# Shaping a minibinder against RuvA

The binder covers a largely helical surface of RuvA, the Holliday junction branch migration subunit, here from Candidatus Kerfeldbacteria. Leucine, valine and alanine side chains form a nonpolar patch on this surface, bordered by charged and polar groups. The starting design has 65 residues and meets the patch with two helices.

Target sequence: MIAYIEGKIQDIDEEGVVVLINGLGYMVSVPERLTEQWQLGQDVSLHTHQHIREDALDLYGFTERSDLLFFRQLIKVSGVGTKLALAVLSQLETPVIKRAIIHGDVSVLTSISGVGKKTAERIVFDLKESIGVDAEIETGGSGEVEAVLTAIDALMSLGYNRAEAVEALQGLDADLSVEEQVRAALKKVAR

Starting binder: RRRRREAEVDELLEILVAFVIFYVNFRRNRGLFGDGGGDDDADAFEDFLKYQAQKLLRELREELQ

The two are predicted to dock like this:
Amino acid sequence: MIAYIEGKIQDIDEEGVVVLINGLGYMVSVPERLTEQWQLGQDVSLHTHQHIREDALDLYGFTERSDLLFFRQLIKVSGVGTKLALAVLSQLETPVIKRAIIHGDVSVLTSISGVGKKTAERIVFDLKESIGVDAEIETGGSGEVEAVLTAIDALMSLGYNRAEAVEALQGLDADLSVEEQVRAALKKVAR
Amino acid sequence: RRRRREAEVDELLEILVAFVIFYVNFRRNRGLFGDGGGDDDADAFEDFLKYQAQKLLRELREELQ
């Protein structure tokens, strides 16, 4: 199973790159937005997903391991194949897509060419819990940021301005749950 | 009397915390149960949740003076 490649960019087109490794050119499909920053002859390192079919072996490549993992989650959704998943990651950055999934914002996903409402709803439904769990595991500081952002949102929903909410949350243990943060903040500001 | 007031404040606080977090999650998750717009019943329920959370805050403030 090819999981990682490193070499020089031999060729670039809209669908991907050819990576030259010891005289062999590997064709790797990548999100189009990544190719905008590459030049021929440049060194590149990619995390790869190998998709094996009866008559083909396709490589899909990403500069970040988190993007590879998200690509694998997408292709598990009914109606989402490797080409559509690549199109999703080509048109929006992964954090934007993950945020839309967590918040159930189907309209962000339908803005992607080839993603209809039914497919967007399946993506949100299938991935919402797993994206939340993976974000906490892979980006521990990101999970703490999400809890703080949720706590700020809760306080602002109650009528506090952003400055009041941020100040109320200052000095709290970063390991506190969103419930514990909101509770502590309300004890400070409800007086 | 002071212990009773503290117990009532703690109870209101726990209810308020649960309610406002439920509200934030409901608002964020509306797209999961359909499209995020054009559902008048979901809009009305969201407004109801926000109102109840704000009402609980006012009750908490009264108990805190």
């Amino acid at each position: 199973m090819i999981a990682y490649i490193e070499g020089k960019i031999q060729d670039i087109d809209e669908e991907g790159v050819v990576v030259l490794i010891n005289g062999l050119g590997y064709m790797v499909s990548v999100p189009e937005r990544l190719t905008e920053q590459w030049q021929l002859g440049q060194d590149v390192s990619l995390h790869t997903h190998q998709h094996i079919r009866e008559d083909a072996l396709d490589l899909y490549g990403f500069t970040e391991r988190s993007d590879l993992l998200f690509f694998r989650q997408l292709i598990k959704v009914s109606g989402v194949g490797t080409k559509l998943a690549l199109a999703v990651l080509s048109q929006l950055e992964t954090p934007v897509i993950k945020r839309a999934i967590i918040h159930g914002d189907v309209s962000v996903l339908t803005s992607i060419s080839g993603v209809g409402k039914k497919t967007a709803e399946r993506i949100v439904f299938d991935l919402k819990e797993s994206i939340g769990v993976d974000a906490e595991i892979e980006t521990g500081g990101s999970g703490e940021v999400e809890a703080v952002l949720t706590a700020i949102d809760a306080l602002m929903s109650l009528g506090y301005n952003r400055a009041e909410a941020v100040e109320a949350l200052q000095g709290l243990d970063a390991d506190l749950s969103v419930e514990e943060q909101v509770r502590a903040a309300l004890k400070k500001v409800a007086r | 009397r002071r212990r009773r007031r503290e117990a009532e404040v703690d109870e209101l606080l726990e209810i308020l915390v649960a309610f406002v977090i439920f509200y934030v999650n409901f608002r964020r998750n509306r797209g999961l149960f359909g499209d995020g717009g054009g559902d008048d019943d979901a809009d009305a329920f969201e407004d109801f949740l926000k109102y109840q959370a704000q009402k609980l805050l006012r009750e908490l403030r009264e108990e805190l003076q």

All structures and changes in binding described here come from computer prediction, and none is a laboratory measurement. Each mutant is compared with the parent, the best design up to that point. Swaps are always in the binder, and target residues are identified as such.

## Tyrosine 23 to glutamine, valine 24 to isoleucine, arginine 28 to lysine

Predicted affinity is lower. In the parent's first helix, Arg28 forms a salt bridge with target Asp153 and a hydrogen bond with target Thr150, and the shorter lysine keeps neither. Ile24 trades target Asp153 for Thr150, while Gln23 only grazes target Ser157, where tyrosine rested. Any of these changes could contribute.

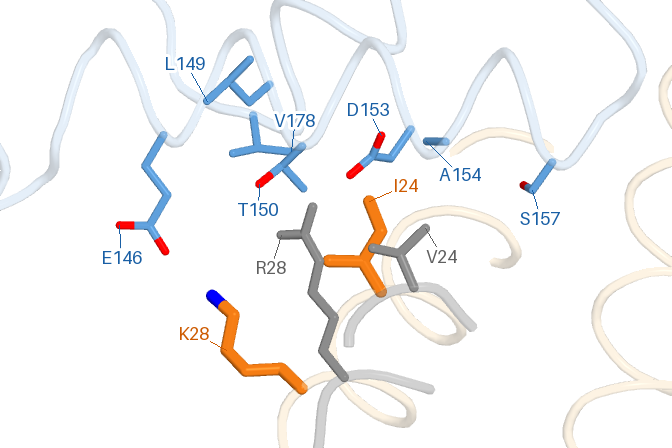
Arginine 28 to lysine and valine 24 to isoleucine near target Thr150, Asp153 and Ala154, with old side chains gray, new ones orange and target residues blue. These views use one predicted model apiece and draw its polar contacts as dashes; the text counts only contacts that most of the models share.

## Tyrosine 23 to arginine, arginine 61 to tyrosine

This pair is predicted to be severely damaging, and the mutant has no reliable placement on the target. It removes the ring beside target Ser157 and, in the second helix, the arginine that hydrogen-bonds to target Tyr160. Their separate costs are unknown.

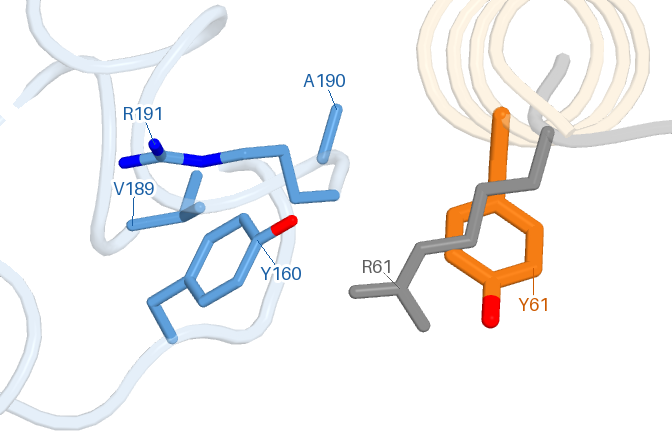
Arginine 61 to tyrosine near target Tyr160 and Ala190.

## Valine 17 to arginine, isoleucine 21 to alanine

Predicted affinity falls sharply, leaving no trustworthy model of the complex. Val17 normally sits against target Glu179, Val182 and Arg183, and Ile21 against target Val178, Glu179 and Val182. Arginine probably crowds a snug site with a charge, while alanine leaves nonpolar surface uncovered.

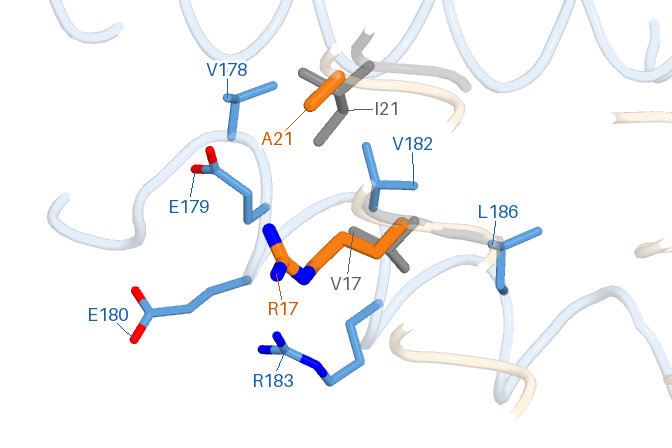
Valine 17 to arginine and isoleucine 21 to alanine, overlaid on the parent's pose near target Val178, Val182 and Arg183.

## Valine 17 to tyrosine, leucine 57 to methionine, arginine 61 to tyrosine

These swaps are predicted to be very damaging, and the binder's position becomes uncertain. A tyrosine ring may be too large for the site beside target Val182. The other swaps alter both side chains that meet target Tyr160, so the cause cannot be narrowed down.

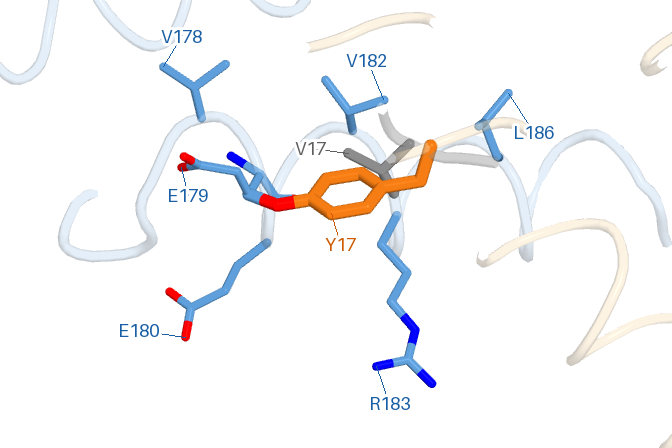
Valine 17 to tyrosine near target Glu179, Val182 and Arg183.

## Leucine 13 to alanine, tyrosine 23 to phenylalanine

The mutant's predicted affinity is much lower. Leu13 lies across target Arg183, Leu186 and Lys187, whereas alanine loses the leucine and only brushes the other two. Phe23 still meets target Ser157, making the lost bulk at 13 the likelier cause. A new salt bridge from binder Asp10 to target Lys187 does not compensate.

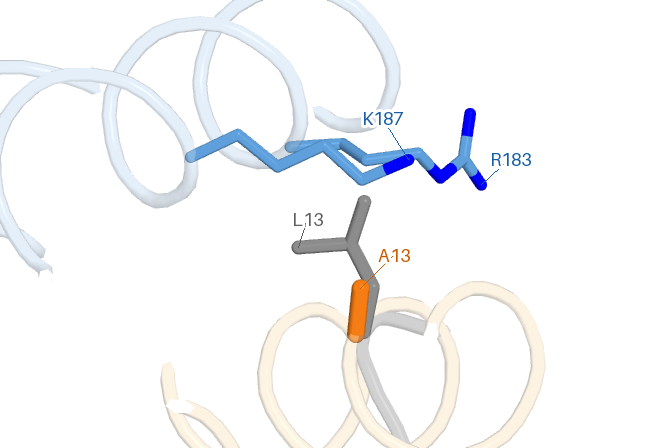
Leucine 13 to alanine near target Arg183 and Lys187, with the parent overlaid on the new pose.

## Leucine 13 to aspartate, leucine 32 to isoleucine, glutamine 54 to leucine

Heavy damage is predicted, with no dependable docking arrangement. Aspartate brings a charge to the site against target Leu186, and Leu54 cannot reproduce glutamine's hydrogen bond to the backbone of target Ser157. Leu32 has little contact to lose.

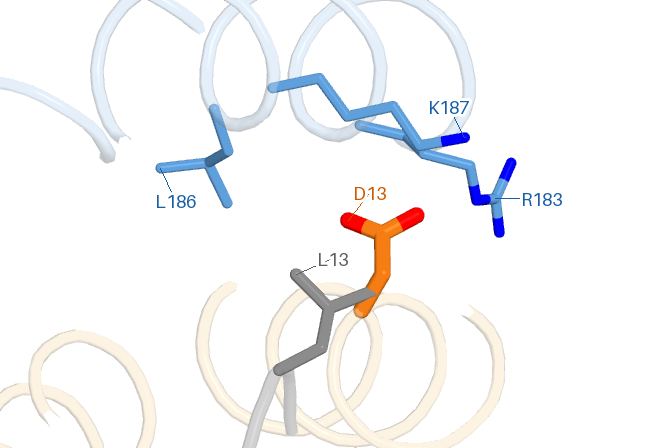
Leucine 13 to aspartate near target Arg183, Leu186 and Lys187.

## Glycine 31 to tyrosine, leucine 32 to lysine, arginine 61 to leucine

All three together are predicted to be tolerated, with little change, and the parent is retained. Neither Tyr31 nor Lys32 makes a lasting contact. Leu61 stays against target Ala190 but gives up the hydrogen bond to target Tyr160, suggesting that this bond is dispensable.

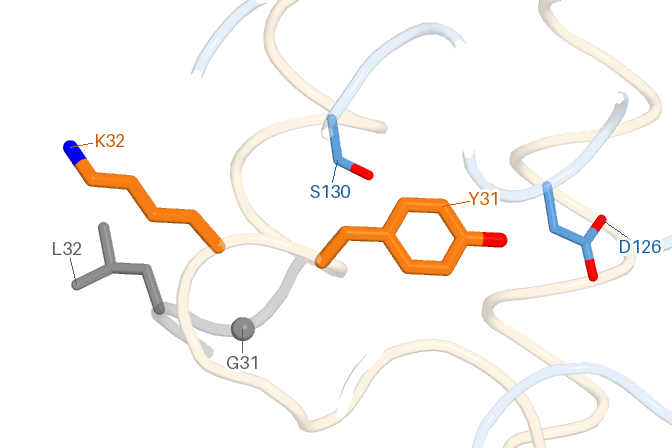
Glycine 31 to tyrosine and leucine 32 to lysine near target Asp126 and Ser130, with the parent overlaid on the new pose.

## Leucine 13 to tyrosine, tyrosine 23 to glutamine, arginine 30 to leucine

Here predicted affinity drops. Tyr13 keeps leucine's three partners, and position 30 stays clear of the target. Gln23, however, hardly reaches target Ser157, and binder Arg27 and Gln54 lose their hydrogen bonds to that serine. Arg27 also loses its salt bridge to target Asp153, so a loosened polar edge may explain the result.

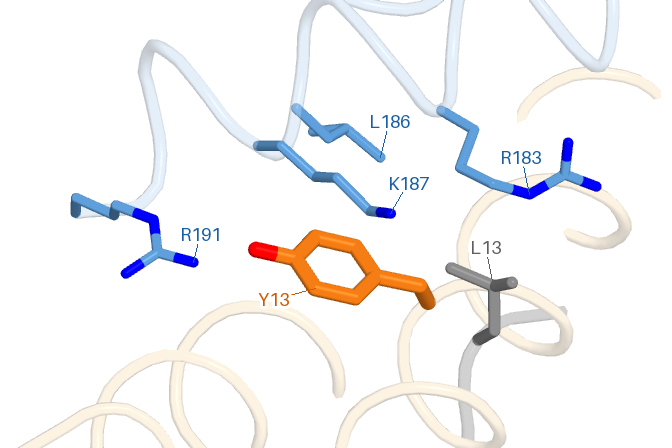
Leucine 13 to tyrosine near target Arg183, Leu186 and Lys187.

## Arginine 27 to histidine, glycine 34 to tyrosine

The combination is predicted to be damaging. Histidine, shorter and mostly uncharged, replaces neither of arginine's bonds to target Asp153 and Ser157, and the Gln54 hydrogen bond disappears too. Tyr34, in the binder's loop, finds no stable partner to offset these losses.

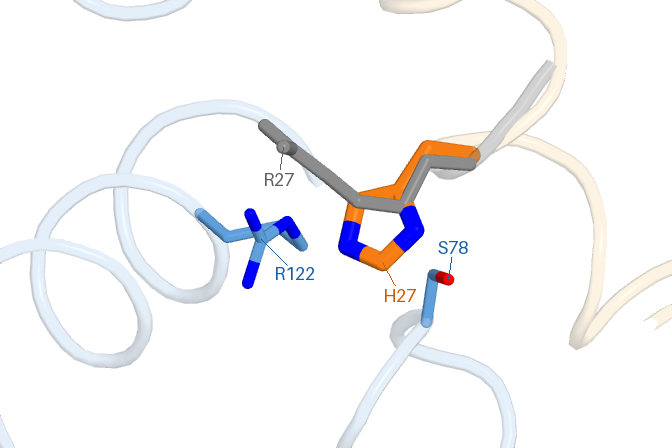
Arginine 27 to histidine with target Ser78 and Arg122, the parent overlaid on the new pose.

## Leucine 16 to arginine, valine 17 to histidine

Predicted affinity is far lower, and no convincing complex emerges. Leu16 spans target Leu158 and Leu186, next to the site that Val17 fills. Larger, polar side chains are probably costly to bury in this oily center.

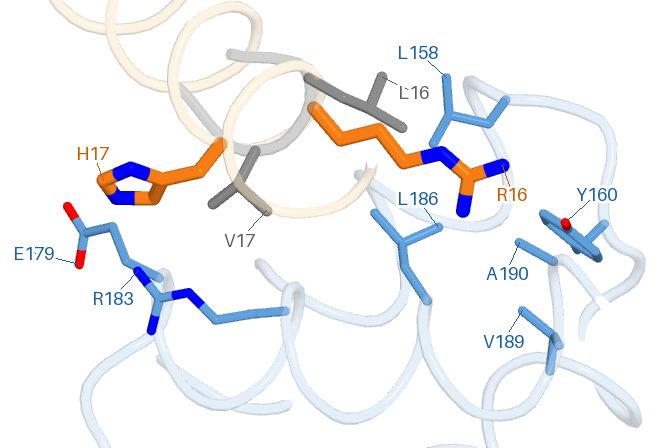
Leucine 16 to arginine and valine 17 to histidine, overlaid on the parent's pose near target Leu158, Arg183 and Leu186.

## Valine 20 to phenylalanine, asparagine 29 to glutamine, leucine 57 to lysine

This mutant is predicted to be badly damaged and cannot be placed with confidence. Val20 fits against target Ala154 and Leu158, where a ring may lack room. Lys57 puts a charge where leucine covers target Leu158 and Tyr160. Asn29 has no regular partner in the parent.

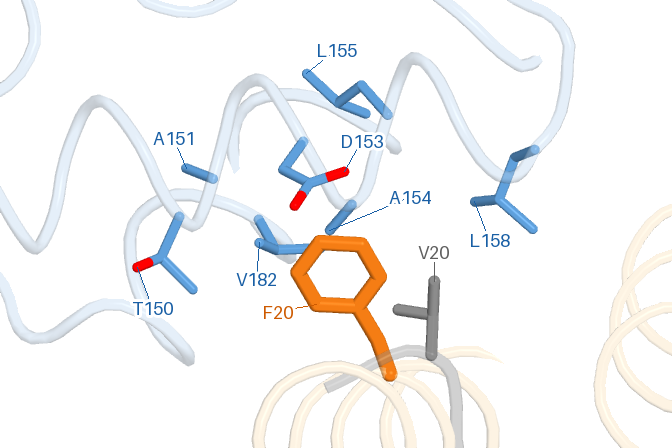
Valine 20 to phenylalanine, overlaid on the parent's pose near target Ala154 and Leu158.

## Leucine 13 to phenylalanine, leucine 60 to alanine

The swaps lower predicted affinity. Phe13 keeps target Leu186 and Lys187 but exchanges Arg183 for Ala190, which the shortened side chain at 60 no longer reaches. Binder Gln54 and Arg61 both lose hydrogen bonds, hinting that the second helix sits less well.

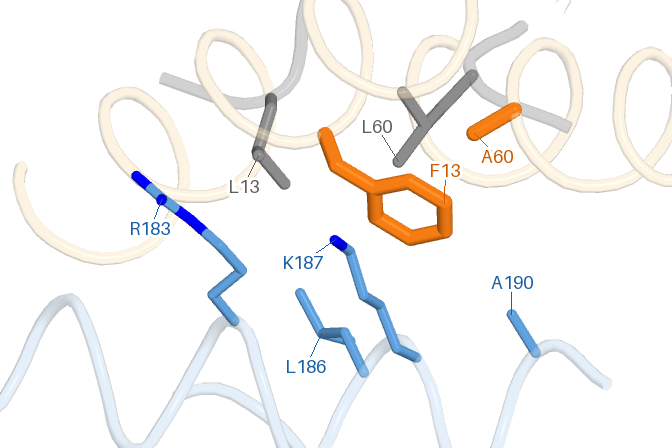
Leucine 13 to phenylalanine and leucine 60 to alanine near target Leu186, Lys187 and Ala190.

## Glycine 31 to tyrosine, leucine 57 to histidine

This pair is predicted to be advantageous, and the mutant becomes the parent. His57 preserves leucine's contacts with target Leu158 and Tyr160 and adds a hydrogen bond to the tyrosine, while binder Arg61 loses its own. Tyr31 only skims target Val124 and Lys128. A ring that both covers surface and hydrogen-bonds makes His57 the more plausible contributor, although it is not tested alone.

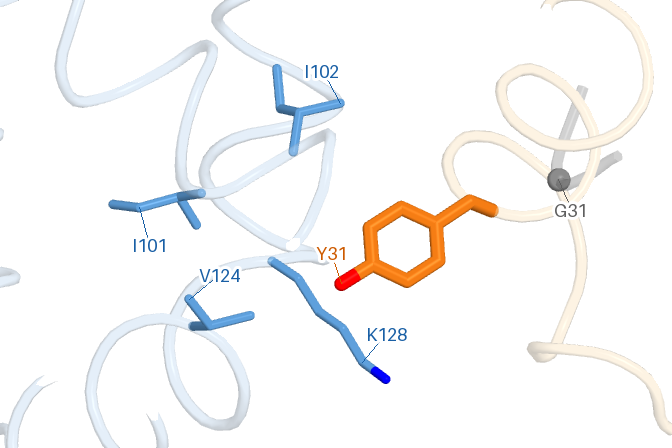
Glycine 31 to tyrosine near target Val124 and Lys128, with the parent overlaid on the new pose.

## Aspartate 10 to glutamate, isoleucine 21 to leucine, leucine 60 to tryptophan

Predicted affinity is higher, and all three swaps are carried forward. Glutamate, one carbon longer, forms a salt bridge with target Lys187 that the parent lacks. Trp60 covers target Leu186 and Ala190, where leucine only grazed the alanine. Leu21 keeps target Val178 and Glu179 but loses Val182. The added reach at 10 and 60 plausibly outweighs that loss.

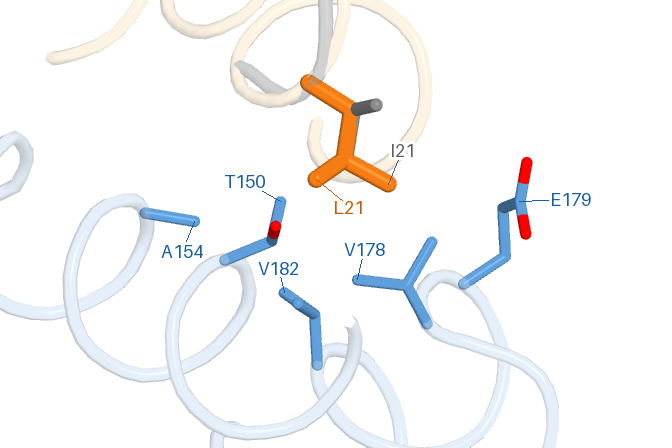
Isoleucine 21 to leucine near target Val178, Glu179 and Val182, with the parent overlaid on the new pose.

## Leucine 21 to phenylalanine, tyrosine 31 to phenylalanine, leucine 32 to lysine

The mutant is predicted to be strongly damaged. Phe21 retains leucine's partners and adds target Thr150, while positions 31 and 32 lose only faint contacts. These changes do not explain so large a decline.

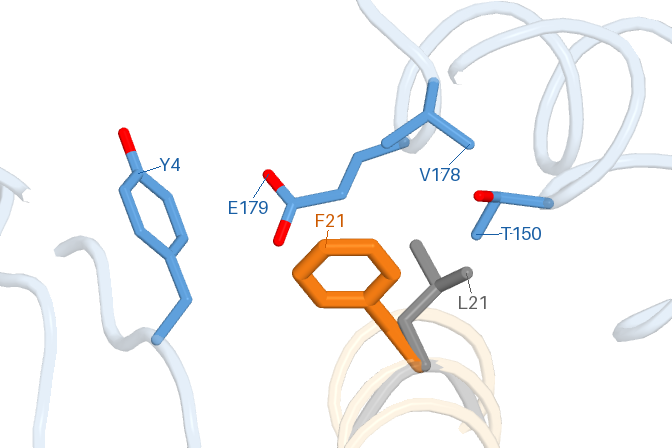
Leucine 21 to phenylalanine near target Thr150, Val178 and Glu179, with the parent overlaid on the new pose.

## Valine 17 to aspartate, arginine 28 to threonine, arginine 61 to serine

A steep loss of affinity is predicted, with no credible binding mode. Aspartate would bury a negative charge beside target Val182 and Glu179. Thr28 is too short for arginine's network with target His103, Thr150 and Asp153, and Ser61 probably cannot reach target Tyr160.

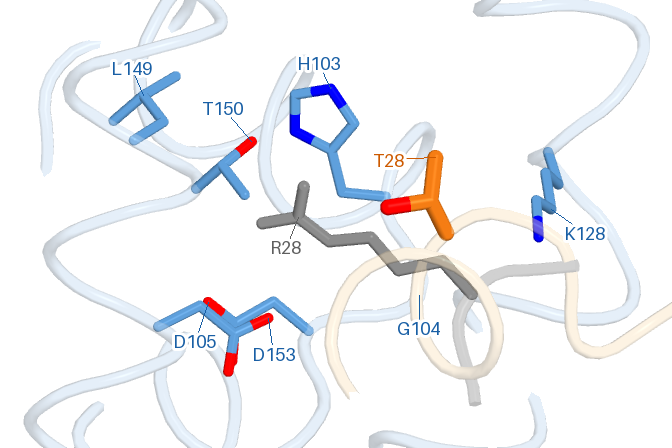
Arginine 28 to threonine, overlaid on the parent's pose near target His103, Thr150 and Asp153.

## Arginine 28 to leucine, aspartate 39 to serine

These swaps are predicted to be advantageous and give a new parent. Leu28 abandons arginine's network and rests against target Arg99, which now hydrogen-bonds to binder Asn25 and the backbone of Val24. Binder Arg27 loses its bond to target Ser157 but gains a salt bridge with target Glu93. Ser39, in the loop, makes no steady contact, just like the aspartate. Removing the positive charge at 28 may help target Arg99 approach, though the loop swap could also matter.

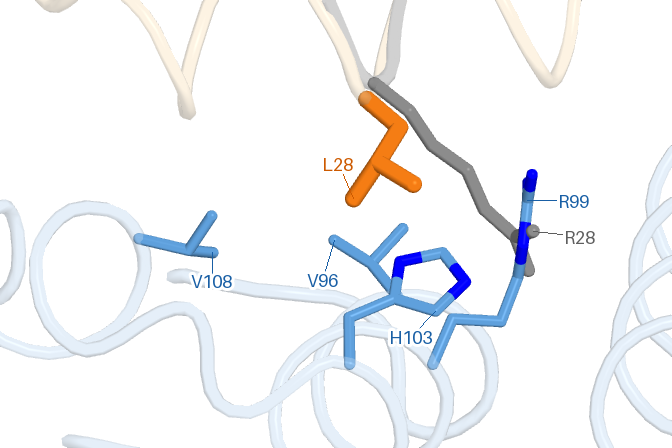
Arginine 28 to leucine near target Val96, Arg99 and His103, with the parent overlaid on the new pose.

## Leucine 28 to arginine, glycine 34 to phenylalanine, lysine 55 to arginine

Predicted affinity is lower than the parent's. The binder shifts, and Arg28 returns to target Thr150 and Asp153, also pairing with target Glu146. The bonds to target Arg99 and Glu93 vanish, while Phe34 and Arg55 stay off the interface. This supports the inference that leucine at 28 permits the more favorable arrangement.

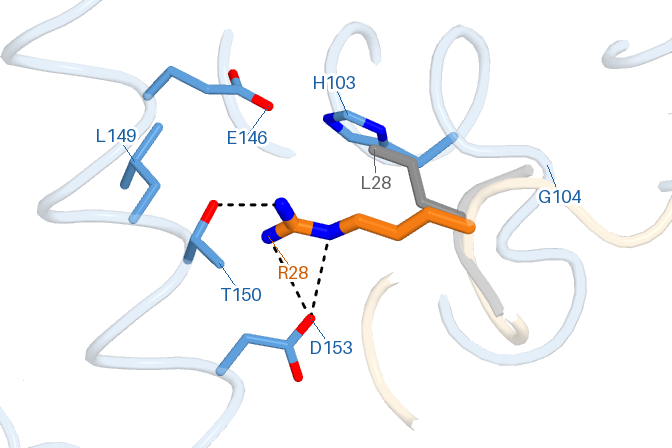
Leucine 28 to arginine near target Glu146, Thr150 and Asp153.

## The resulting design

The best design carries Glu10, Leu21, Leu28, Tyr31, Ser39, His57 and Trp60. Its interface is modelled with confidence, and its predicted affinity is far above the starting design's. Binder Tyr31 now lies against target Leu92, Val96 and Val108, and binder Leu32 against target Asp105 and Val108.

Final binder: RRRRREAEVEELLEILVAFVLFYVNFRLNRYLFGDGGGSDDADAFEDFLKYQAQKLHREWREELQ

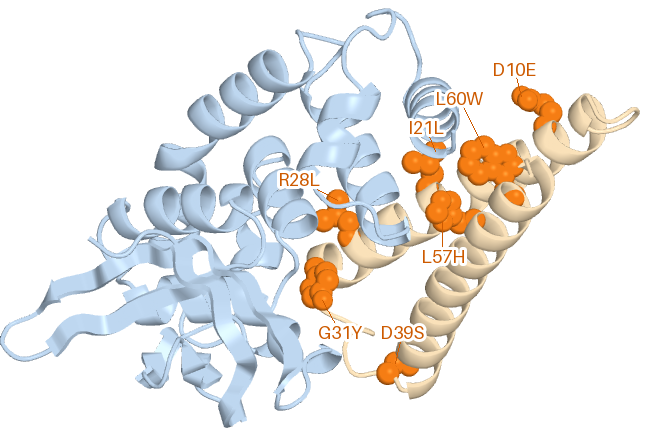
The final complex, with the target pale blue, the binder pale orange and side chains that differ from the start as orange spheres.

## What this surface wants

Because the swaps come in groups, preferences at single positions are inferences. The predictions favor an aliphatic core on the first helix: leucines at 13, 16 and 21 and valines at 17 and 20, covering the patch around target Leu158, Val178 and Leu186. Every mutant that puts a charge, a ring or an alanine in this core fares worse.

Around the core, the predictions favor Glu10 opposite target Lys187, Tyr23 and Gln54 at target Ser157, and Arg27 between target Glu93 and Asp153. On the second helix they favor histidine at 57, hydrogen-bonded to target Tyr160, and a broad tryptophan at 60, while the hydrogen bond from Arg61 appears optional. At 28 they favor leucine beside target Arg99 over arginine, despite the salt bridges arginine can make, with Tyr31 and Leu32 extending the nonpolar contact toward target Val108.